# Editing an antibody Fv against DsrE

Target, sulfur reduction protein DsrE: MGIVISTNDAETAWNALRLANYSIAENDTVSIFLLGKGVELSNISNNEFDIKSELNDFIDKGGNILACGTCMRSRKMEGSKTCPISSLSDLYIMIRANEKILTF

Starting Fv, numbered sequentially along each chain: VH: QITLKESGPTLVKPTQTLTLTCSFSGFPFNNFTIGIGWIRQPPGKALEWLALIFLGNGKTHTTSLKTRLTISKDTSKNQVVLTMTNMDPVDTATYYCARTDLSKSSDDPDKEIWGQGTTVTVSS VL: ELVLTQPPSVSAAPGQKVTISCSGSSSKVEGLGFSWYQQLPGTAPKLLIYDNNKRASGIPDRFSGSKSGTSATLGITGLQTGDEADYYCGTFDLKKLQFVFGGGTELTVL

Structure prediction before any mutation:
């Protein structure tokens, strides 16, 4: 299962992560790619939608997450070891390499 | 230490189905840009890529053999299986499996690792 | 259909430099990464170079790769008799999700 997050809407991103964590618990392999506004994921957590908690849970369960390098640079953001910089070629591979792709 | 090992029959009769198993270890099959592929080499001839399977179960096959090839995985056993139908003497070759990371943004020092190969002879 | 063309054979004396070319049949290879493989007699292929110019783990710096337009080049300096092998180029066709090998080049060290 591949999940593309392209929004900075906290509720939408939070539910995408909830689905990702649920899917891992059901023994699915889940990969997340952050695109456009979605690269802001770690900065949009709030009291109603605890994205930070869901994201930490996803990483702790061995979830794979990458971020669009162009989108990060346009926001003067840097990648991390847990969310490294990637490219559209990796997203293209993810789309072709997975049986199911969901976009949020 | 990443390792891959091919196993299966060394002799197959024409028209039979060949089943080869790639057993791997030393890496988690959890990255979506990593694939396990199969390559063959007839005696004295060039390498021919056959098929690739990704963690997300995406699959590709060389166009000329697509109708004869099936690739599958069993992640619980760390195995990838290649099936080739209607074997012919021209399919006599050494068959290799390989693990590759297809990401251009990956800094994986073990970018691509090959097995030792298994020789399959197709003869009546 | 993407085709990679290599010369069938090259030769040079010990200590010299040799280059092996790999020409792509389509301009789409300009955005693709080339790999190079060494196959010593009776052995499995071994990755030398990936992403045009990056050496795989344990490969000495006398092996080098470069790319210009639709062509890639493997360079080997300080030739040794142990370098006598078949050499293959390859690239991943991202559109088809298929790998393509060149026809191979036999290197003779005389």
């Amino acid at each position: 299962m591949g999940i593309v997050i392209s929004t900075n809407d906290a509720e939408t991103a939070w539910n995408a992560l909830r689905l990702a964590n649920y899917s891992i618990a059901e023994n699915d392999t889940v990969s997340i790619f952050l695109l456009g506004k979605g690269v802001e994921l770690s900065n949009i957590s709030n009291n109603e939608f605890d994205i930070k908690s869901e994201l930490n849970d996803f990483i702790d369960k061995g979830g794979n997450i990458l971020a669009c390098g162009t989108c990060m640079r346009s926001r003067k953001m840097e990648g991390s070891k847990t969310c490294p910089i990637s490219s559209l070629s990796d997203l293209y591979i993810m789309i072709r390499a997975n049986e199911k792709i969901l976009t949020f | 230490q990443i390792t891959l090992k091919e196993s299966g029959p060394t002799l197959v009769k024409p028209t039979q189905t060949l089943t080869l198993t790639c057993s791997f270890s030393g890496f988690p099959f959890n990255n979506f840009t990593i694939g396990i592929g199969w390559i063959r080499q007839p005696p004295g001839k060039a390498l021919e890529w056959l098929a690739l399977i990704f963690l997300g179960n995406g699959k590709t096959h060389t166009t000329s053999l697509k109708t004869r090839l099936t690739i599958s995985k069993d992640t619980s056993k760390n195995q990838v299986v290649l099936t080739m139908t209607n074997m012919d003497p021209v399919d006599t070759a050494t068959y290799y499996c390989a693990r590759t990371d297809l990401s251009k943004s990956s800094d994986d020092p073990d970018k691509e690792i090959w097995g030792q190969g298994t020789t399959v002879t197709v003869s009546s | 259909e993407l085709v990679l063309t290599q010369p069938p054979s090259v030769s040079a004396a010990p200590g010299q430099k040799v280059t092996i070319s790999c020409s792509g049949s389509s301009s789409k290879v300009e955005g693709l990464g080339f790999s190079w493989y060494q196959q010593l007699p009776g052995t499995a292929p071994k990755l030398l170079i990936y992403d045009n110019n990056k050496r795989a783990s344990g490969i000495p710096d006398r092996f080098s790769g470069s790319k210009s337009g639709t062509s890639a080049t493997l360079g080997i300096t300080g030739l040794q008799t142990g370098d006598e092998a078949d050499y293959y180029c390859g690239t991943f066709d991202l559109k088809k999700l298929q790998f393509v090998f060149g026809g191979g080049t036999e290197l003779t060290v005389l």

All structures and effects on binding described here were computed, and none has been tested by experiment.

## Light K96E

Light K96E made no appreciable difference to the prediction, so the starting design remained the parent sequence. The CDR-L3 lysine had only grazed target R96, and glutamate found no steady partner. An acid near an arginine can form a salt bridge, but this position seemed too peripheral to benefit.

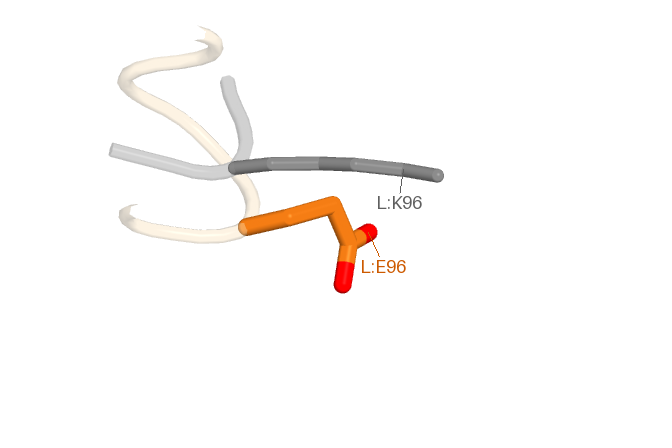
Light K96E, with the old side chain in gray and the new in orange; target residues, blue in other close-ups, were too distant to draw. Dashes in these pictures mark polar contacts in a single prediction; the description keeps to bonds found in a majority of the models.

## Heavy S103G

With heavy S103G, predicted affinity stayed about level, and the edit was dropped. Glycine removed the CDR-H3 serine's hydrogen bond to target D90, leaving faint contact with D90 and I93. The backbone of heavy K104 picked up a hydrogen bond to the same aspartate, which may have compensated.

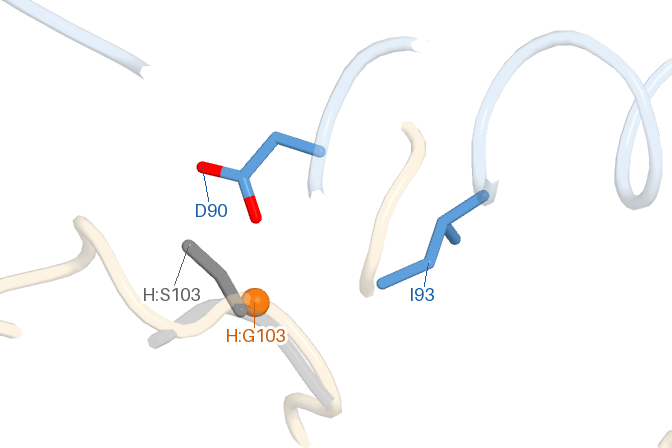
Heavy S103G beside target D90 and I93.

## Heavy F54P

Heavy F54P came out far behind the parent sequence in the prediction. The CDR-H2 phenylalanine had rested against target A97. The proline variant could not be placed reliably on the target, so its contacts offered no explanation. Losing the aromatic surface or distorting the backbone could each have contributed.

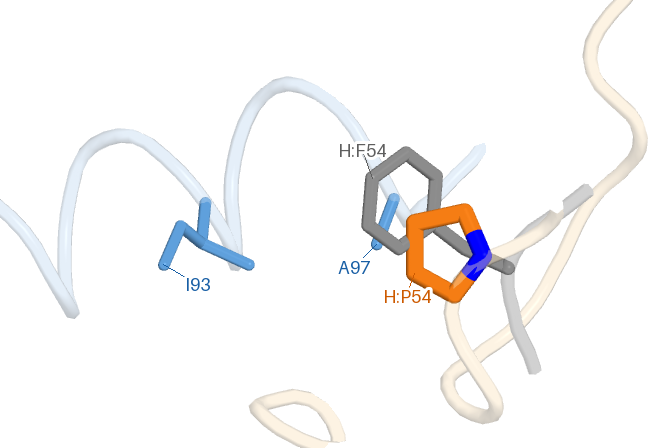
Heavy F54P with target I93 and A97.

## Light K95M

The modelled interface was no better or worse for light K95M, and lysine stayed. Both residues hydrogen-bonded to target R96 through the CDR-L3 backbone. Because that bond did not involve the side chain, the positive charge was probably dispensable.

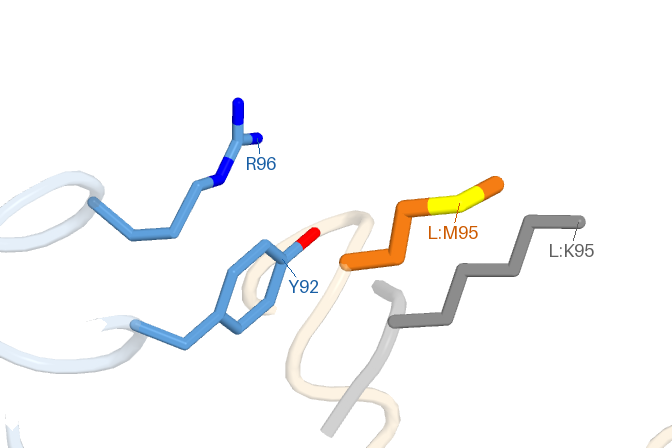
Light K95M near target Y92 and R96.

## Heavy L55P

Heavy L55P improved the modelled interface and became part of the parent sequence. Leucine in CDR-H2 had leaned on target T29, whereas proline only brushed it. The gains appeared in CDR-H1, where heavy N30 hydrogen-bonded to the backbone of target G62 and heavy N31 settled against target N64. Proline restricts backbone rotation, and it may have held its loop in a shape that let the neighboring loop sit better.

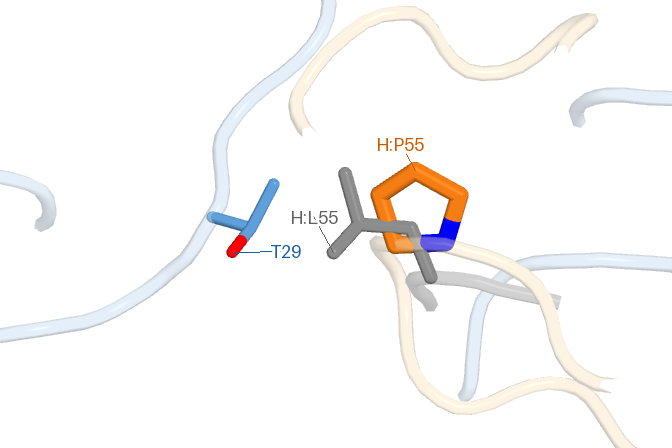
Heavy L55P next to target T29.

## Heavy P55Y

Heavy P55Y was expected to reduce affinity, so proline was retained. Tyrosine made fuller contact with target T29 than proline had. That extra contact apparently could not replace the backbone restraint of the proline ring.

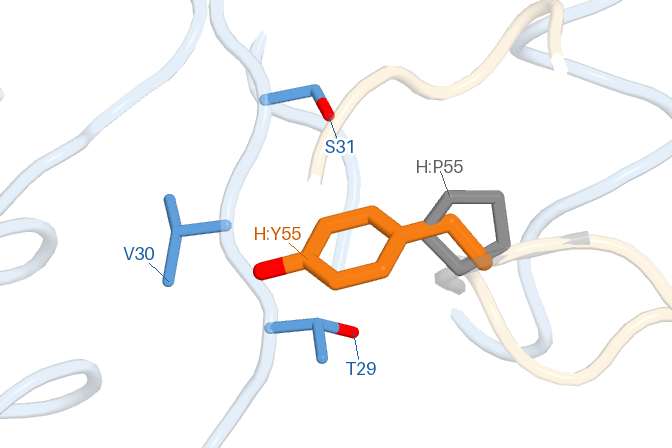
Heavy P55Y alongside target T29, V30 and S31.

## Light L97F

The light L97F variant came out ahead in the prediction and became the parent sequence. Like leucine, phenylalanine lay against target R96 from CDR-L3. Elsewhere, heavy P55 made firmer contact with target T29, while light L94 lost its packing against target I93. A flat aromatic ring is a good partner for arginine's long chain and charged tip, which may explain the gain.

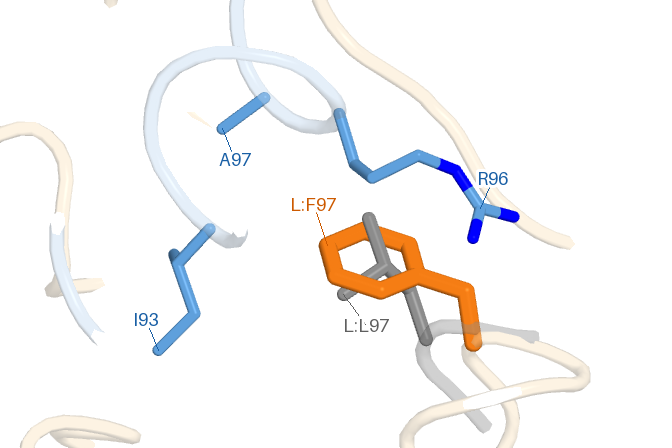
Light L97F with target I93, R96 and A97.

## Heavy G56L

The modelled interface deteriorated sharply with heavy G56L, and glycine stayed. This CDR-H2 residue had shared a backbone-to-backbone hydrogen bond with target E99. Leucine instead pressed against target M1, T29 and N98, and heavy P55 lost both its packing and a backbone hydrogen bond to target T29.

Light L94 gained a backbone hydrogen bond to target R96, and light F97 reached target A97, but these did not offset the losses. Making room for a side chain probably pushed CDR-H2 away from its partners.

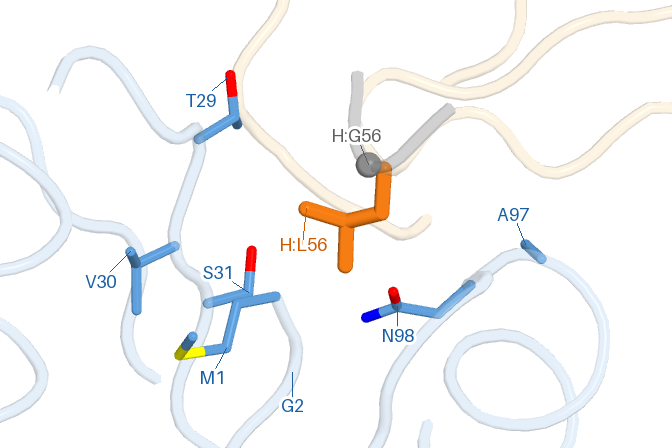
Heavy G56L among target residues including M1, T29 and N98.

## Light F97W

Light F97W finished roughly even with the parent sequence in the prediction and was not kept. Tryptophan preserved the contact with target R96 and extended to I93. Heavy T33 also met target I93, and the light L94 backbone hydrogen-bonded to target R96. Phenylalanine seemed already to supply what an aromatic ring could offer here.

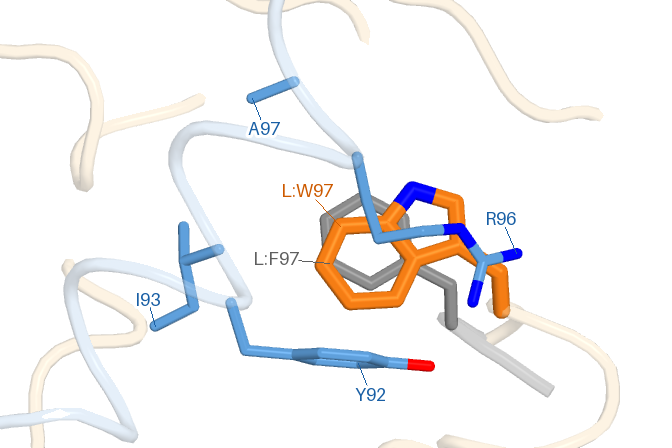
Light F97W beside target Y92, I93, R96 and A97.

## Light K96D

Light K96D left expected affinity essentially unchanged and was set aside. Aspartate, like lysine, made only glancing contact with target R96. Together with the glutamate variant, this suggested that charge mattered little at this position.

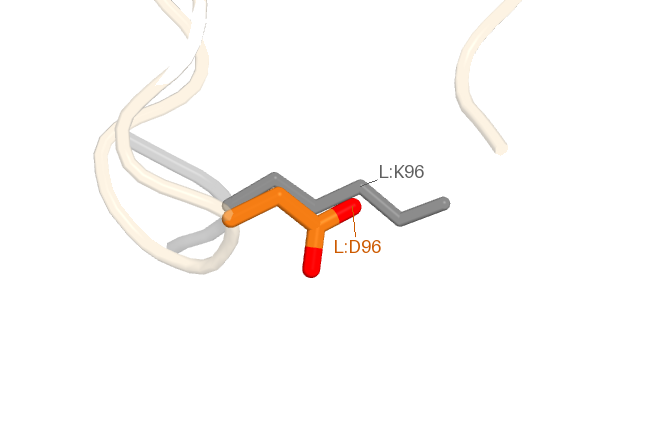
Light K96D, with no target residue near enough to draw.

## Heavy P55S

Heavy P55S fell behind the parent sequence in the prediction. Serine kept the backbone hydrogen bond to target T29 but lost proline's snug fit against that residue. Since bulky tyrosine had also done worse, the preference probably reflected proline's shape and rigidity more than size alone.

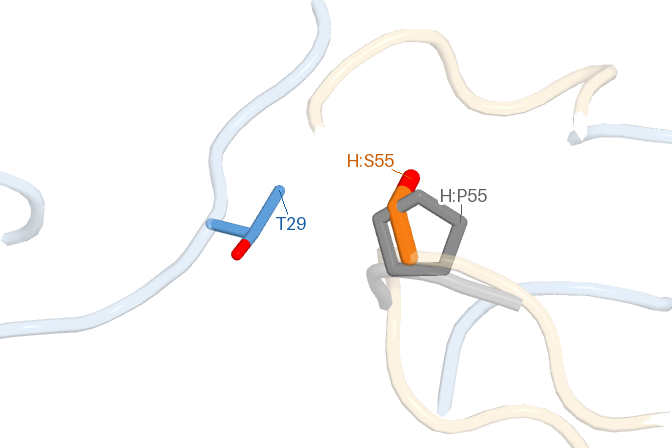
Heavy P55S beside target T29.

## Heavy G56I

Heavy G56I was expected to reduce affinity greatly and was discarded. Isoleucine contacted target T29, A97 and N98, but the backbone bond to target E99 disappeared, as did heavy P55's hydrogen bond and packing with target T29. The light chain made the same gains as with leucine. Added hydrophobic contact again seemed a poor trade for the loop's backbone interactions.

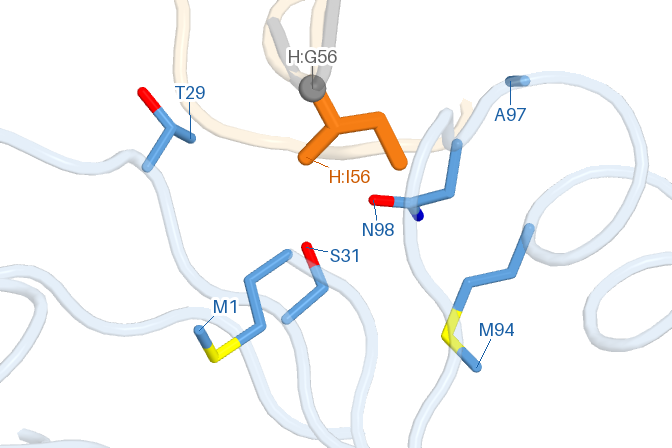
Heavy G56I with nearby target residues including T29, A97 and N98.

## Heavy S105K

The prediction hardly moved with heavy S105K, leaving the parent sequence as it was. Serine in CDR-H3 had hydrogen-bonded to target D90. Lysine formed no lasting target contact despite its complementary charge, and heavy S103 also lost its bond to that aspartate. Heavy F32 and L102 both closed against target I93, perhaps balancing the polar losses with hydrophobic contact.

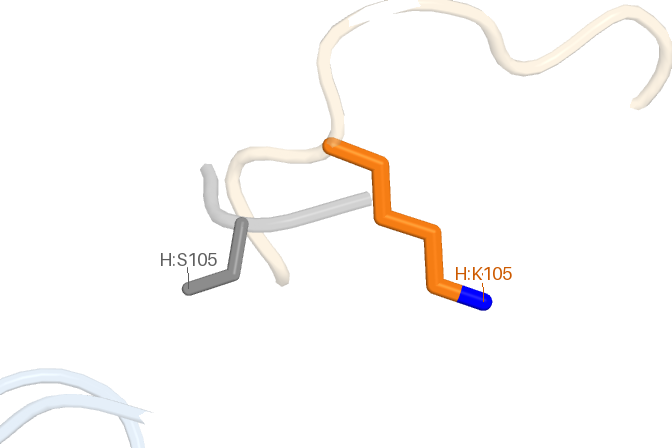
Heavy S105K, with the old binder overlaid on the new pose and no target residue close enough to draw.

## Heavy G56Q

With heavy G56Q, the modelled interface deteriorated, and glycine was kept. Glutamine lay against target T29 and N98 and hydrogen-bonded to target S31, while heavy F32 gained contact with target I93. Once more, the backbone bond to target E99 and heavy P55's hold on target T29 were lost. The new hydrogen bond may explain why glutamine cost less than leucine or isoleucine.

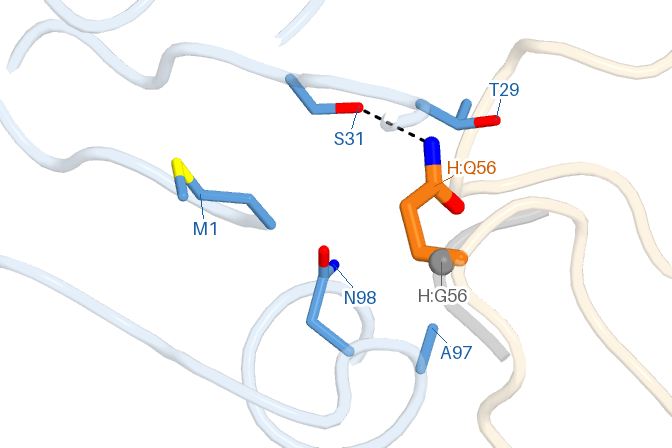
Heavy G56Q near target residues including T29, S31 and N98.

## Heavy T33S

Heavy T33S was expected to enhance affinity and was carried into the parent sequence. The CDR-H1 threonine had skimmed target D90 and I93, and serine skimmed only I93. Around it, heavy F32 and L102 gained packing against target I93, and the light L94 backbone hydrogen-bonded to target R96. Removing threonine's methyl group may have let the surrounding residues settle closer.

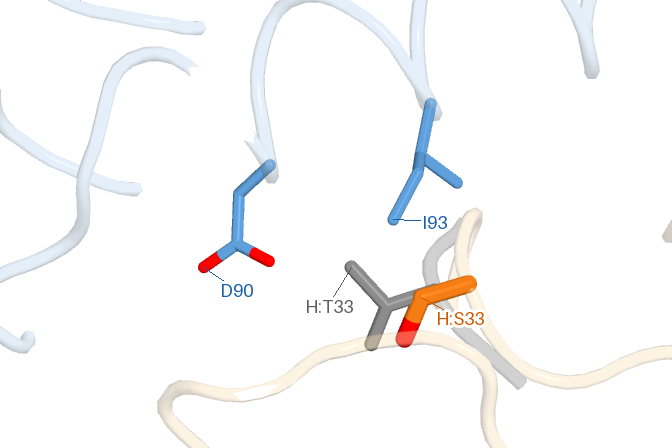
Heavy T33S with target D90 and I93.

## Heavy P55L

Heavy P55L, which restored the starting residue, came out behind in the prediction and was dropped. Leucine still rested on target T29 but lacked the backbone hydrogen bond to it. Heavy N30 lost its bond to target G62, and light L94 its bond to target R96, although the heavy K104 backbone gained one to target D90. The heavy N30 bond had arrived with proline and now left with it, supporting an influence beyond CDR-H2.

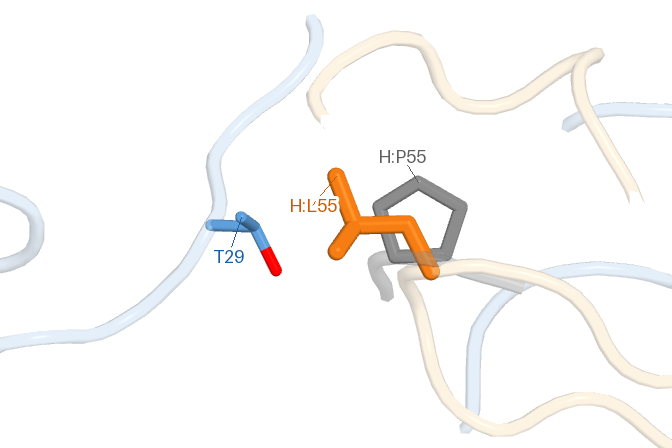
Heavy P55L next to target T29.

## Heavy K104P

The modelled interface held steady with heavy K104P, which was not adopted. The CDR-H3 lysine had been in marginal contact with target D90. Proline instead sat against target S89, while light L94 lost its backbone bond to target R96. The gain and loss may have cancelled.

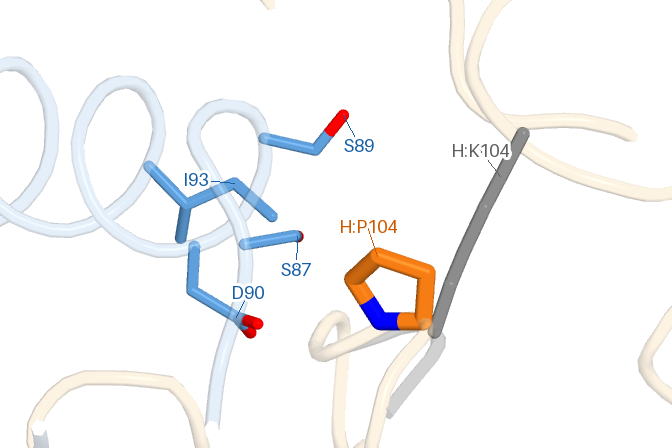
Heavy K104P among target S87, S89, D90 and I93.

## Heavy S33W

Heavy S33W was expected to reduce affinity relative to the parent sequence. Where serine had lightly touched target I93, tryptophan reached target L66, and heavy N30 gained a backbone hydrogen bond to target N64. However, heavy L102 lost its packing against target I93. With serine ahead of both threonine and tryptophan, this position appeared to work best when it left room for its neighbors.

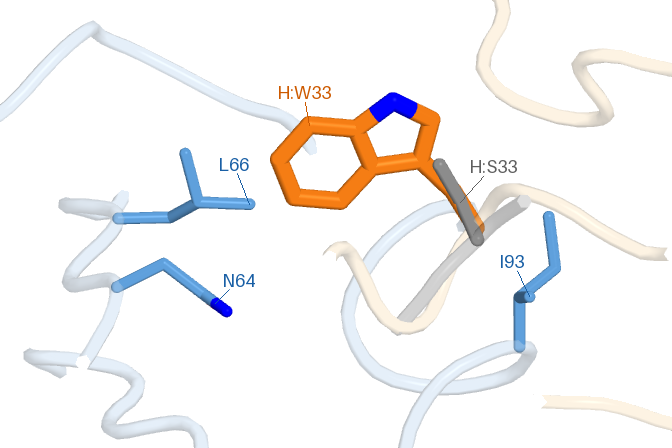
Heavy S33W with target N64, L66 and I93.

## Heavy T33S + heavy L55P + light L97F

The best design combined heavy T33S + heavy L55P + light L97F. It came out far ahead of the starting Fv in the prediction, and its interface was modelled with confidence.

Final sequence: VH: QITLKESGPTLVKPTQTLTLTCSFSGFPFNNFSIGIGWIRQPPGKALEWLALIFPGNGKTHTTSLKTRLTISKDTSKNQVVLTMTNMDPVDTATYYCARTDLSKSSDDPDKEIWGQGTTVTVSS VL: ELVLTQPPSVSAAPGQKVTISCSGSSSKVEGLGFSWYQQLPGTAPKLLIYDNNKRASGIPDRFSGSKSGTSATLGITGLQTGDEADYYCGTFDLKKFQFVFGGGTELTVL

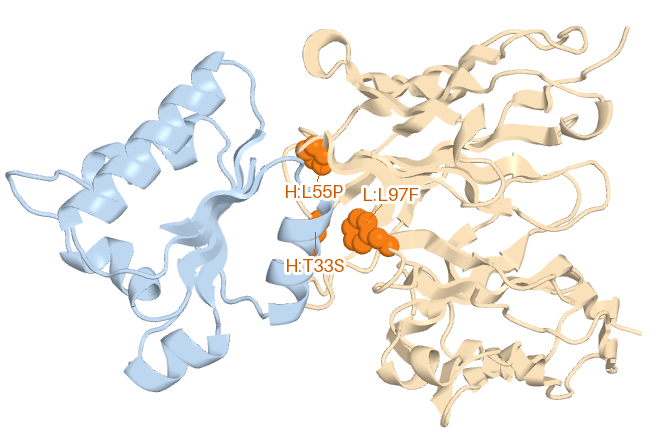
The final complex, with DsrE in pale blue, the Fv in pale orange and the side chains of heavy T33S + heavy L55P + light L97F as orange spheres.

## What DsrE wants from a binder

The predictions favored a CDR-H2 whose backbone could lie close to the target. That meant proline at heavy 55 against target T29 and glycine at heavy 56 bonded to target E99. Around them, heavy N57 also hydrogen-bonded to target E99, while target A97 met the ring of heavy F54 and the backbone of heavy G58.

Elsewhere, the favored design used aromatic and hydrophobic side chains. Heavy F32 covered target S31, L66, D90, I93 and M94, and heavy L102 joined it at target I93, with a small serine preferred at heavy 33. Target R96 suited an aromatic residue at light 97, supported by backbone bonds from light L94 and K95. Heavy S103 and S105 hydrogen-bonded to target D90, though each tolerated the replacement tried.

The predictions disfavored bulky side chains at heavy 56 or 33, proline at heavy 54, and loss of proline at heavy 55. Complementary charges at light 96 or heavy 105 brought no predicted benefit, and extra contacts were a poor exchange when they cost CDR-H2 its backbone hydrogen bonds.